# Reading an antibody interface on urease subunit gamma

The target was urease subunit gamma, a small subunit of the enzyme that hydrolyzes urea. The site was a mostly helical surface with a short loop, where charged and polar side chains lay beside hydrophobic ones.

Target sequence: MHLSPQEKDKLLIVTAALLAERRLNRGLKLNHPEAVAWLSFLVLEGARDGKSVAELMQEGTTWLSRNQVMDGIPELVQEVQIEAVFPDGTKLVTLHDPIR

Starting antibody Fv: VH: QVQLVQSGAEVKKPGASVKVSCKASGYTFTDYIIHWVRQAPGQGLEWMGRINPKDGDTKYAPRLQDRVTMTRDTSTSTVYMELSSLRSEDTAVYYCARYDWFEFSLDYWGQGTTVTVSS VL: DVVMTQSPLSLPVTLGQPASISCKSSQSLLGFLGENLLNWFQQRPGQSPRRLIYEGSNRASGVPDRFSGSGSGTDFTLKISRVEAEDVGVYYCMQVYLQSVTFGQGTRLEIK

Folding the sequences together gives this model.
Amino acid sequence: MHLSPQEKDKLLIVTAALLAERRLNRGLKLNHPEAVAWLSFLVLEGARDGKSVAELMQEGTTWLSRNQVMDGIPELVQEVQIEAVFPDGTKLVTLHDPIR
Amino acid sequence: QVQLVQSGAEVKKPGASVKVSCKASGYTFTDYIIHWVRQAPGQGLEWMGRINPKDGDTKYAPRLQDRVTMTRDTSTSTVYMELSSLRSEDTAVYYCARYDWFEFSLDYWGQGTTVTVSS
Amino acid sequence: DVVMTQSPLSLPVTLGQPASISCKSSQSLLGFLGENLLNWFQQRPGQSPRRLIYEGSNRASGVPDRFSGSGSGTDFTLKISRVEAEDVGVYYCMQVYLQSVTFGQGTRLEIK
């Protein structure tokens, strides 16, 4: 099976998001790559569900709170940018200061 | 055998504070998150918050967040829940319960502590 | 906030007959790996809650096999195949997805 570089990147996001979900359900805090992967994954799923870029940018500020990530992560994660496939095409979604 | 043993019943006046203890035994105390749940007379269960004994990290129910504090003492394997600015509606039985992360569940519960707030 | 809605809130049952309790969640409790973060508890009169079911359908240790859980995502059911006198009490569903905890209102089971 051959995967494009973009397909490999999305599989890495999904894999890290699976880990992130499990850690959150254990009551543990996410590190930097886990937090970014979790937010990116939720954008990718929202796009497939037909949410708009504007809806995802607004909702994305509610997906992780400070107590769900390790100290300093909210300040390190000022932006998350991800290309996502929507029903009407591929678009860039940028989450600004998403961990509040 | 896992046990959670809570402190005894308390009677308080409005505006006071109460601190309930929950002593754990029969397992590695720092490996399991402890949740606090209360039940007003004739009412359902209400989640108050939880504490991770390993590092003291807490998460509180938004309705109680400004009045509740949870702490732990690892040397005595004990968690504490303190509720301040008590009101008559805080009259309830307060439970501690252990969170099993393998089963995503509250598997062992304390016997409960009755707190009565009366003027 | 995740809202958990139980029905019925009161359930009179004849000894030996089946009982069924519904719990609905305002959002999916299904984890990415297929686990349902939904629990069922029994509270007998004057006692602490006791765990019956975890992950939607798994019976806790020491729970009789007449208790079963089913459902997925947003709709869950607790069934008792043959109600016994010791089953009197209040039954609660509880969601725990991402450490955000909510209980249903409770269902009071009584013997007619």

All structures and judgments of binding here came from computation, with nothing measured in an experiment. Numbering is sequential along each chain rather than following an antibody scheme. Binder residues carry the label VH or VL, and unlabeled residues belong to the target. Each design was built on and compared with the baseline, the best design up to that point.

## The light-chain loops along the helix

The first design combined VH R50K, VL L37Y and VL L98W, and it scored below the baseline. VL Leu37 had rested against target Asn25, while VL Leu98 had packed against Leu24 and hydrogen-bonded to Asn25 through its backbone. VH Arg50 had no consistent partner. Two larger rings may have crowded the helix, but the complex was too uncertain to show this.

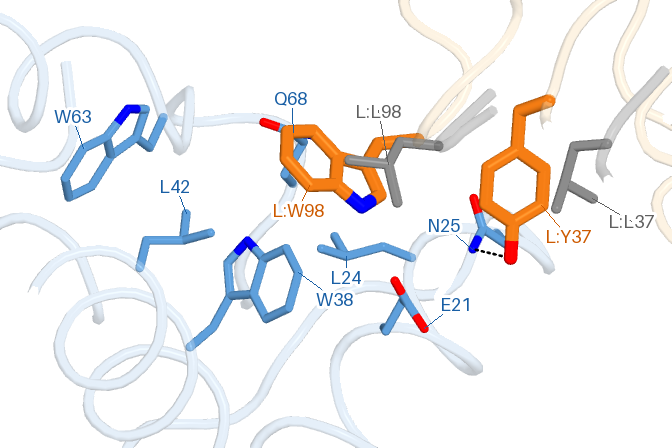
VL L98W and VL L37Y near target Leu24, Asn25 and Trp38, with old side chains in gray, new ones in orange and target residues in blue. Throughout, dashed lines are the polar contacts of just the one model drawn; the text counts only contacts that most of the models share.

With VH W101Y, VH F104R and VL F32L, predicted affinity was lower. All three original aromatics had touched the target: VH Trp101 at Arg26, VH Phe104 at Asn25, and VL Phe32 at Leu18, Glu21 and Phe41. Their replacements could not be placed reliably, and no single mutation could be blamed.

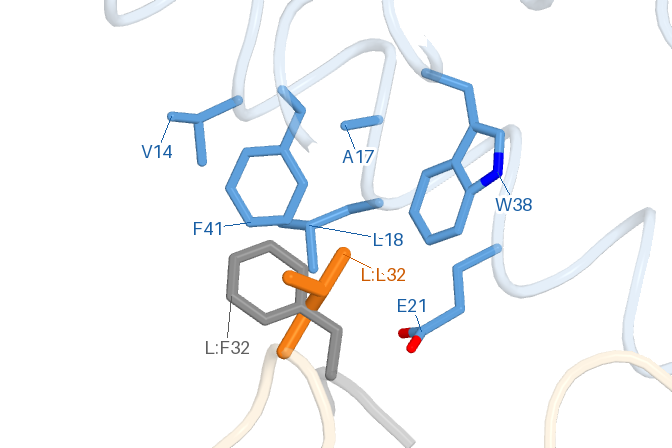
VL F32L beside target Leu18, Glu21 and Phe41.

VL F32L alone also scored below the baseline. The phenylalanine in CDR-L1 had covered a largely hydrophobic patch while its backbone hydrogen-bonded to Glu21. Leucine offers less surface, which may have mattered in this starting background, although no dependable binding geometry emerged.

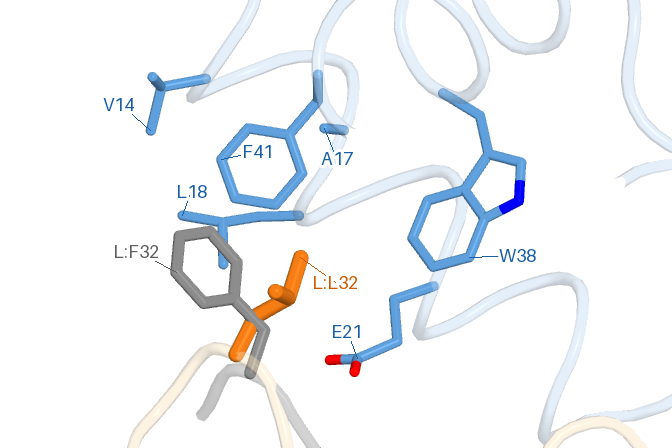
VL F32L with target Ala17, Leu18, Glu21, Trp38 and Phe41.

VL G31A scored far above the baseline and replaced it. The glycine had only grazed Glu21, and the alanine only grazed Glu21 and Asn25, so direct contact explained little. Nearby, however, VL Leu33 gained packing against Arg22, and VL Glu35 no longer sat close to the like-charged Glu21. Because alanine restricts a backbone more than glycine does, it plausibly steadied CDR-L1 in a better-fitting shape.

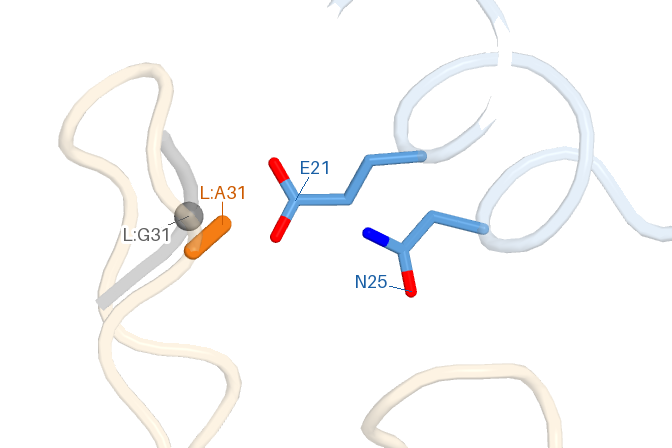
VL G31A beside target Glu21 and Asn25.

## Around target Asn25 and Lys29

A design carrying VH D57H, VL L37Y and VL V96Y was expected to be a weaker binder. VH His57 still lay against Lys29 but lacked the aspartate's salt bridge. VL Tyr37 added a hydrogen bond to Asn25, which VL Tyr96, like the valine, merely brushed. VL Gln99 lost its bond to the Asn25 backbone. These losses apparently outweighed the gains, which included new contacts from VL Leu98 to Trp38 and Gln68.

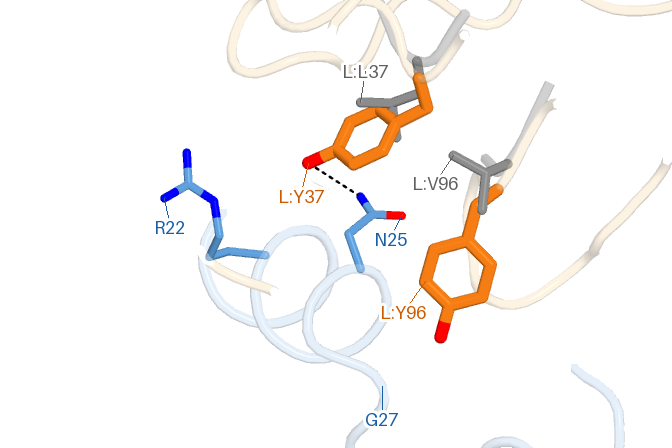
VL L37Y and VL V96Y near target Arg22, Asn25 and Gly27.

VH N52Q, VH D57W and VL Y97H together gave a much lower predicted affinity. VH Asn52 had scarcely reached Gly27, but VH Asp57 had paired with Lys29, and VL Tyr97 had both packed against and hydrogen-bonded to Glu21. Disturbing polar contacts on both chains may explain why no convincing complex was found.

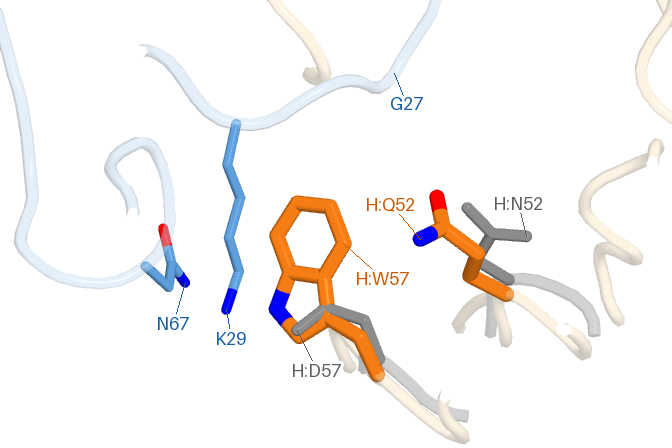
VH D57W and VH N52Q near target Gly27, Lys29 and Asn67.

The combination of VH Y99N, VH F104N and VL L33E scored far below the baseline. VH Tyr99 had bonded to the Asn25 backbone, VH Phe104 had leaned on Asn25, and VL Leu33 had covered Leu18 and Arg22. The new arrangement was unresolved, but the asparagines probably gave up reach and packing, and the glutamate brought charge to a partly nonpolar spot.

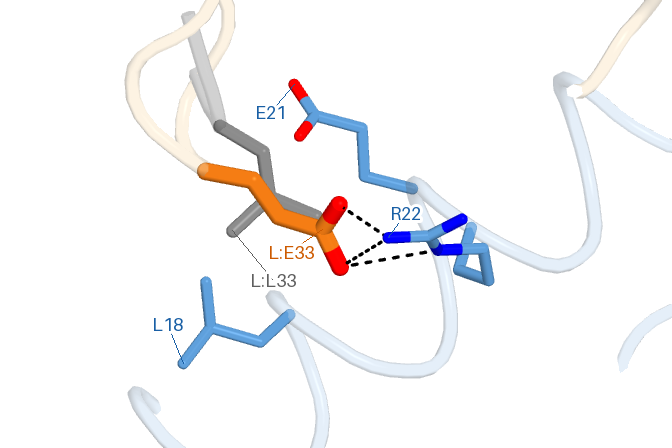
VL L33E among target Leu18, Glu21 and Arg22.

## CDR-L1 facing target Glu21

VH W101Y, VH E103P and VL F32L left predicted affinity about the same, and the baseline stayed. VH Tyr101 preserved the packing against Arg26, and VH position 103 made no stable contact in either form. VL Leu32 kept the phenylalanine's contacts except one with Trp38, while VL Leu33 lost Arg22. The leucine had been costly earlier, so VL Ala31 or the accompanying mutations may have compensated.

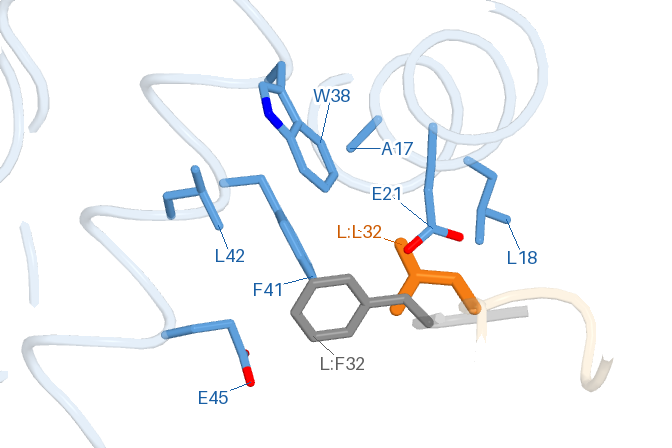
VL F32L facing target Leu18, Glu21, Trp38 and Phe41.

With VH K59N, VH F104K and VL A31L, the antibody was expected to be a much weaker binder. VH Lys104 exchanged packing against Asn25 for a positive charge near Arg22, a likely repulsion. VH Asn59 hardly reached Asn67, where the lysine had packed. VL Leu31 touched the target as lightly as alanine had, while VL Leu33 lost Arg22 and VL Leu37 lost Asn25.

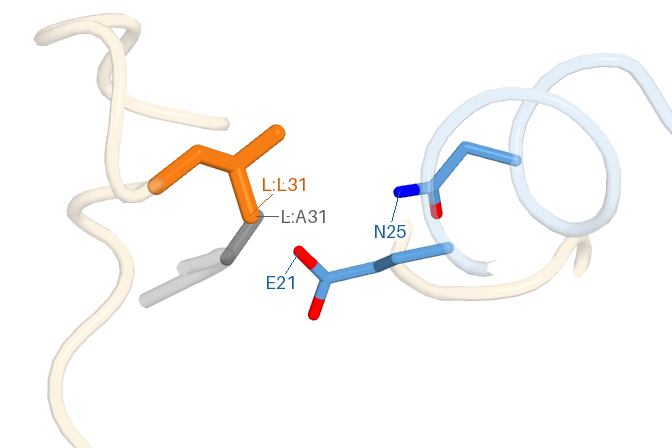
VL A31L next to target Glu21 and Asn25.

The single mutation VL A31K scored far below the baseline. Alanine had sat at the edge of Glu21 and Asn25, where a lysine might seem able to form a salt bridge, yet the antibody could no longer be positioned with confidence. The likeliest reading was that this position suited a small side chain, whatever the neighboring charge.

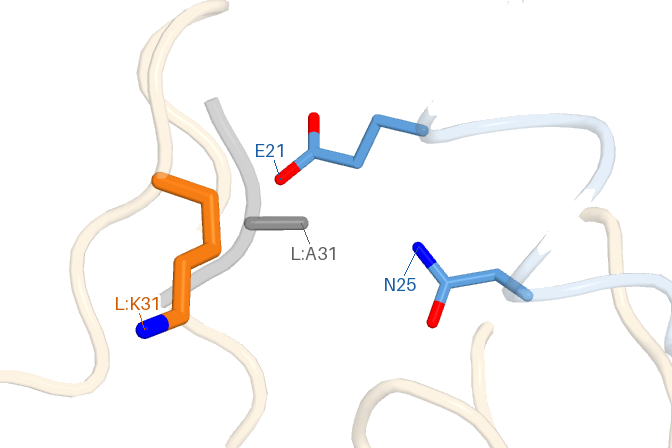
VL A31K next to target Glu21 and Asn25.

## The CDR3 loops at the end of the helix

VL Q99D scored about level with the baseline and was not kept. Packing against Gly27 persisted, and the glutamine's hydrogen bond to the Asn25 backbone gave way to a bond between the aspartate's backbone and that of Leu24. Other contacts appeared, including a bond from VH Arg50 to the Gly27 backbone, showing that added contacts need not improve a prediction.

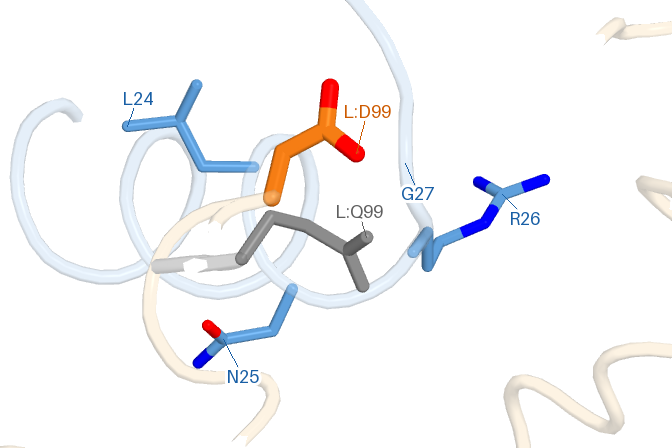
VL Q99D beside target Leu24, Asn25, Arg26 and Gly27.

Predicted affinity was higher with VH W101G, VL F32L and VL V96N, and all three entered the baseline. VH Gly101 largely let go of Arg26, but VH Phe102 now packed there instead. Removing the tryptophan may have given CDR-H3 the room or flexibility for this exchange. VL Leu32 lost the Trp38 contact, and VL Asn96 remained as marginal to Asn25 as the valine had been.

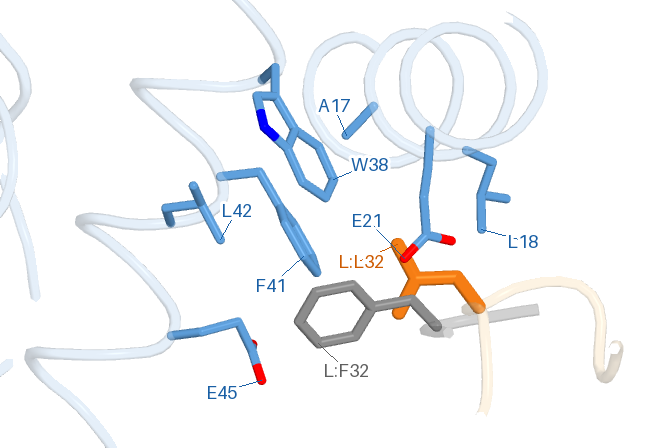
VL F32L with target Leu18, Glu21, Trp38 and Phe41.

A design with VH D57Y, VL A31R and VL L98T scored far below this baseline. It removed the charge that had paired with Lys29, put a long side chain at VL position 31, and shortened the one lying against Leu24. Without a trustworthy pose these effects were inseparable, although the arginine recalled the earlier lysine.

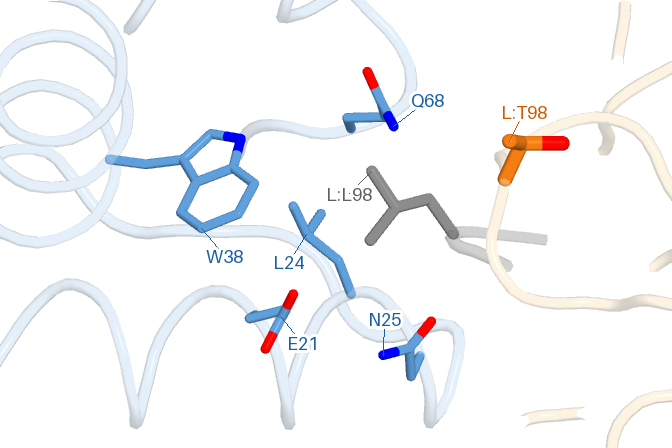
VL L98T, laid onto the earlier design's pose, near target Leu24, Asn25 and Trp38.

VH D57W, VL A31Q and VL Q99M were together expected to make a weaker binder. VH Trp57 left Lys29 for Asn67, and VH Asp55 took over the salt bridge. VL Met99 kept Gly27 but lost the bond to the Asn25 backbone. VL Gln31 packed against Glu21 and hydrogen-bonded to Asn25, so a longer residue could fit there, though its contacts did not rescue the combination.

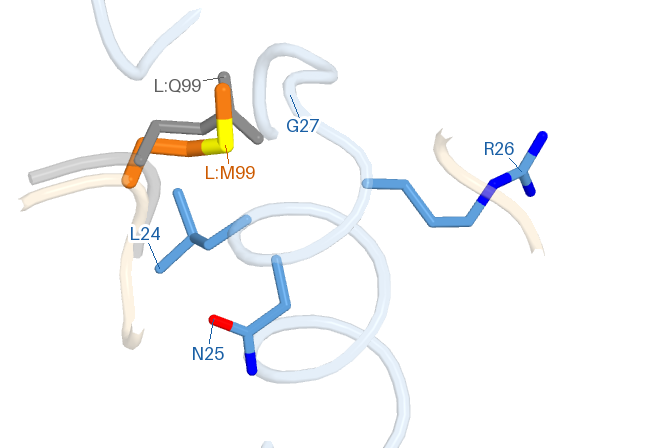
VL Q99M beside target Leu24, Asn25, Arg26 and Gly27.

For VH Y99L, VH F102L and VL L98V, predicted affinity was far lower. Both heavy-chain rings had packed against Arg26, whereas VH Leu99 only skimmed it and VH Leu102 made no lasting contact. The Asn25 backbone also lost its bonds from VH Tyr99 and VL Gln99. Since VL Val98 retained the leucine's contacts, suspicion fell on losing the aromatics, whose flat faces suit arginine's guanidinium group.

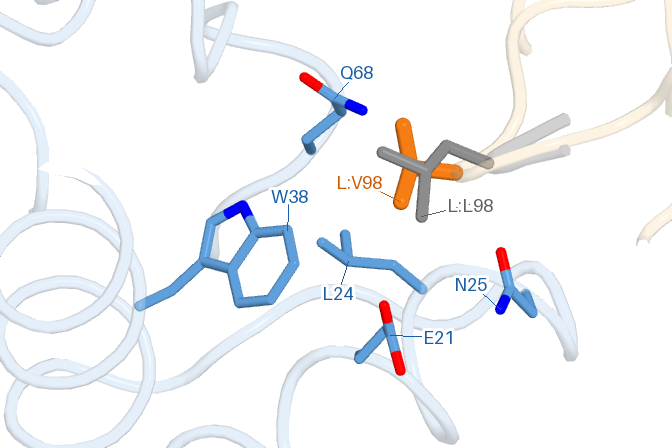
VL L98V near target Leu24, Asn25, Trp38 and Gln68.

## The hydrophobic patch and the CDR-H2 edge

Reverting with VL L32F made no appreciable difference to predicted affinity, so leucine stayed. Phenylalanine regained Trp38 and kept the other contacts. This suggested that the Trp38 contact was dispensable here, and that the preceding improvement had come from VH W101G, VL V96N or both.

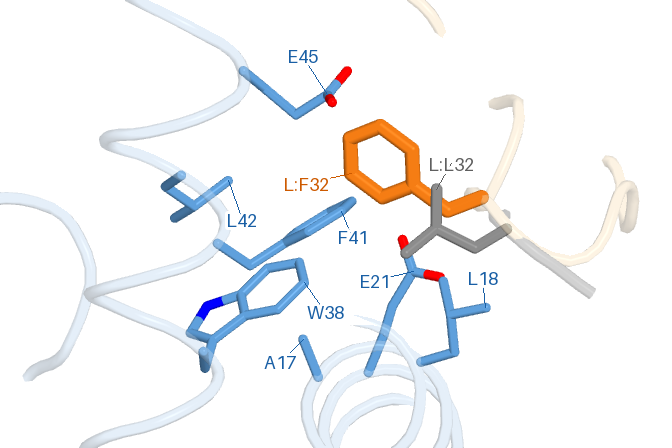
VL L32F facing target Leu18, Glu21, Trp38 and Phe41.

The design with VH D57N, VH Y99F and VL L32M scored above the baseline and was adopted. VH Asn57 stayed against Lys29 and added a hydrogen bond to the Asn67 backbone, while VH Asp55 supplied the salt bridge. VH Phe99 gave up the bond to Asn25 but kept its ring against Arg26. Flexible VL Met32 extended the leucine's packing to Ala17. None was tested alone, so the credit belonged to the set.

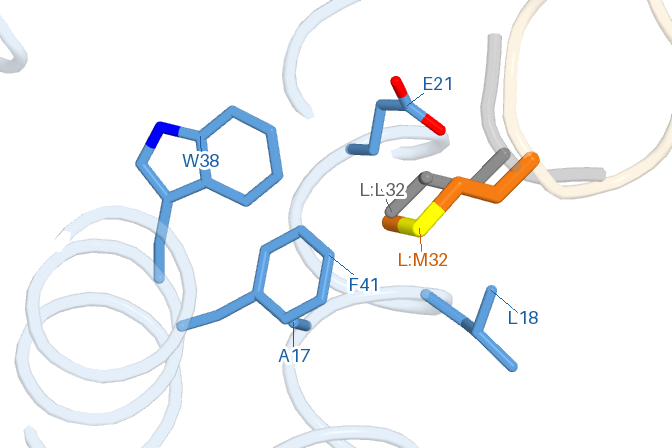
VL L32M among target Ala17, Leu18, Glu21 and Phe41.

## The interface as a whole

That last design was the best overall, with a predicted affinity far higher than the start's. It differed by VH D57N, Y99F and W101G, and by VL G31A, F32M and V96N.

Final design: VH: QVQLVQSGAEVKKPGASVKVSCKASGYTFTDYIIHWVRQAPGQGLEWMGRINPKDGNTKYAPRLQDRVTMTRDTSTSTVYMELSSLRSEDTAVYYCARFDGFEFSLDYWGQGTTVTVSS VL: DVVMTQSPLSLPVTLGQPASISCKSSQSLLAMLGENLLNWFQQRPGQSPRRLIYEGSNRASGVPDRFSGSGSGTDFTLKISRVEAEDVGVYYCMQNYLQSVTFGQGTRLEIK

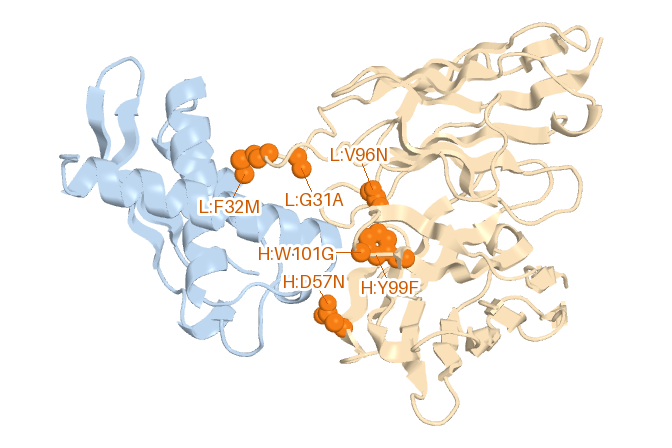
The whole final complex, with the target in pale blue, the binder in pale orange and side chains that differ from the start as orange spheres.

On the light chain, the predictions most clearly favored alanine at VL position 31. Beside it they favored a hydrophobic residue at VL position 32 to cover Leu18 and Phe41, with methionine in the best design. VL Leu33, VL Leu37, VL Tyr97, VL Leu98 and VL Gln99 carried the contacts from Glu21 to Gly27, combining nonpolar packing with hydrogen bonds to Glu21 and Asn25.

On the heavy chain, where all the evidence came from combined mutations, they favored aromatic rings at VH positions 99, 102 and 104 around Arg26, with glycine acceptable at VH position 101. They also favored a compact polar residue at VH position 57 and an aspartate within reach of Lys29.

The predictions argued against glycine or long side chains at VL position 31. Less directly, they disfavored rings at VH position 57, positive charge at VH position 104 near the target's arginines, and non-aromatic replacements for the rings that enclosed Arg26 in the best design.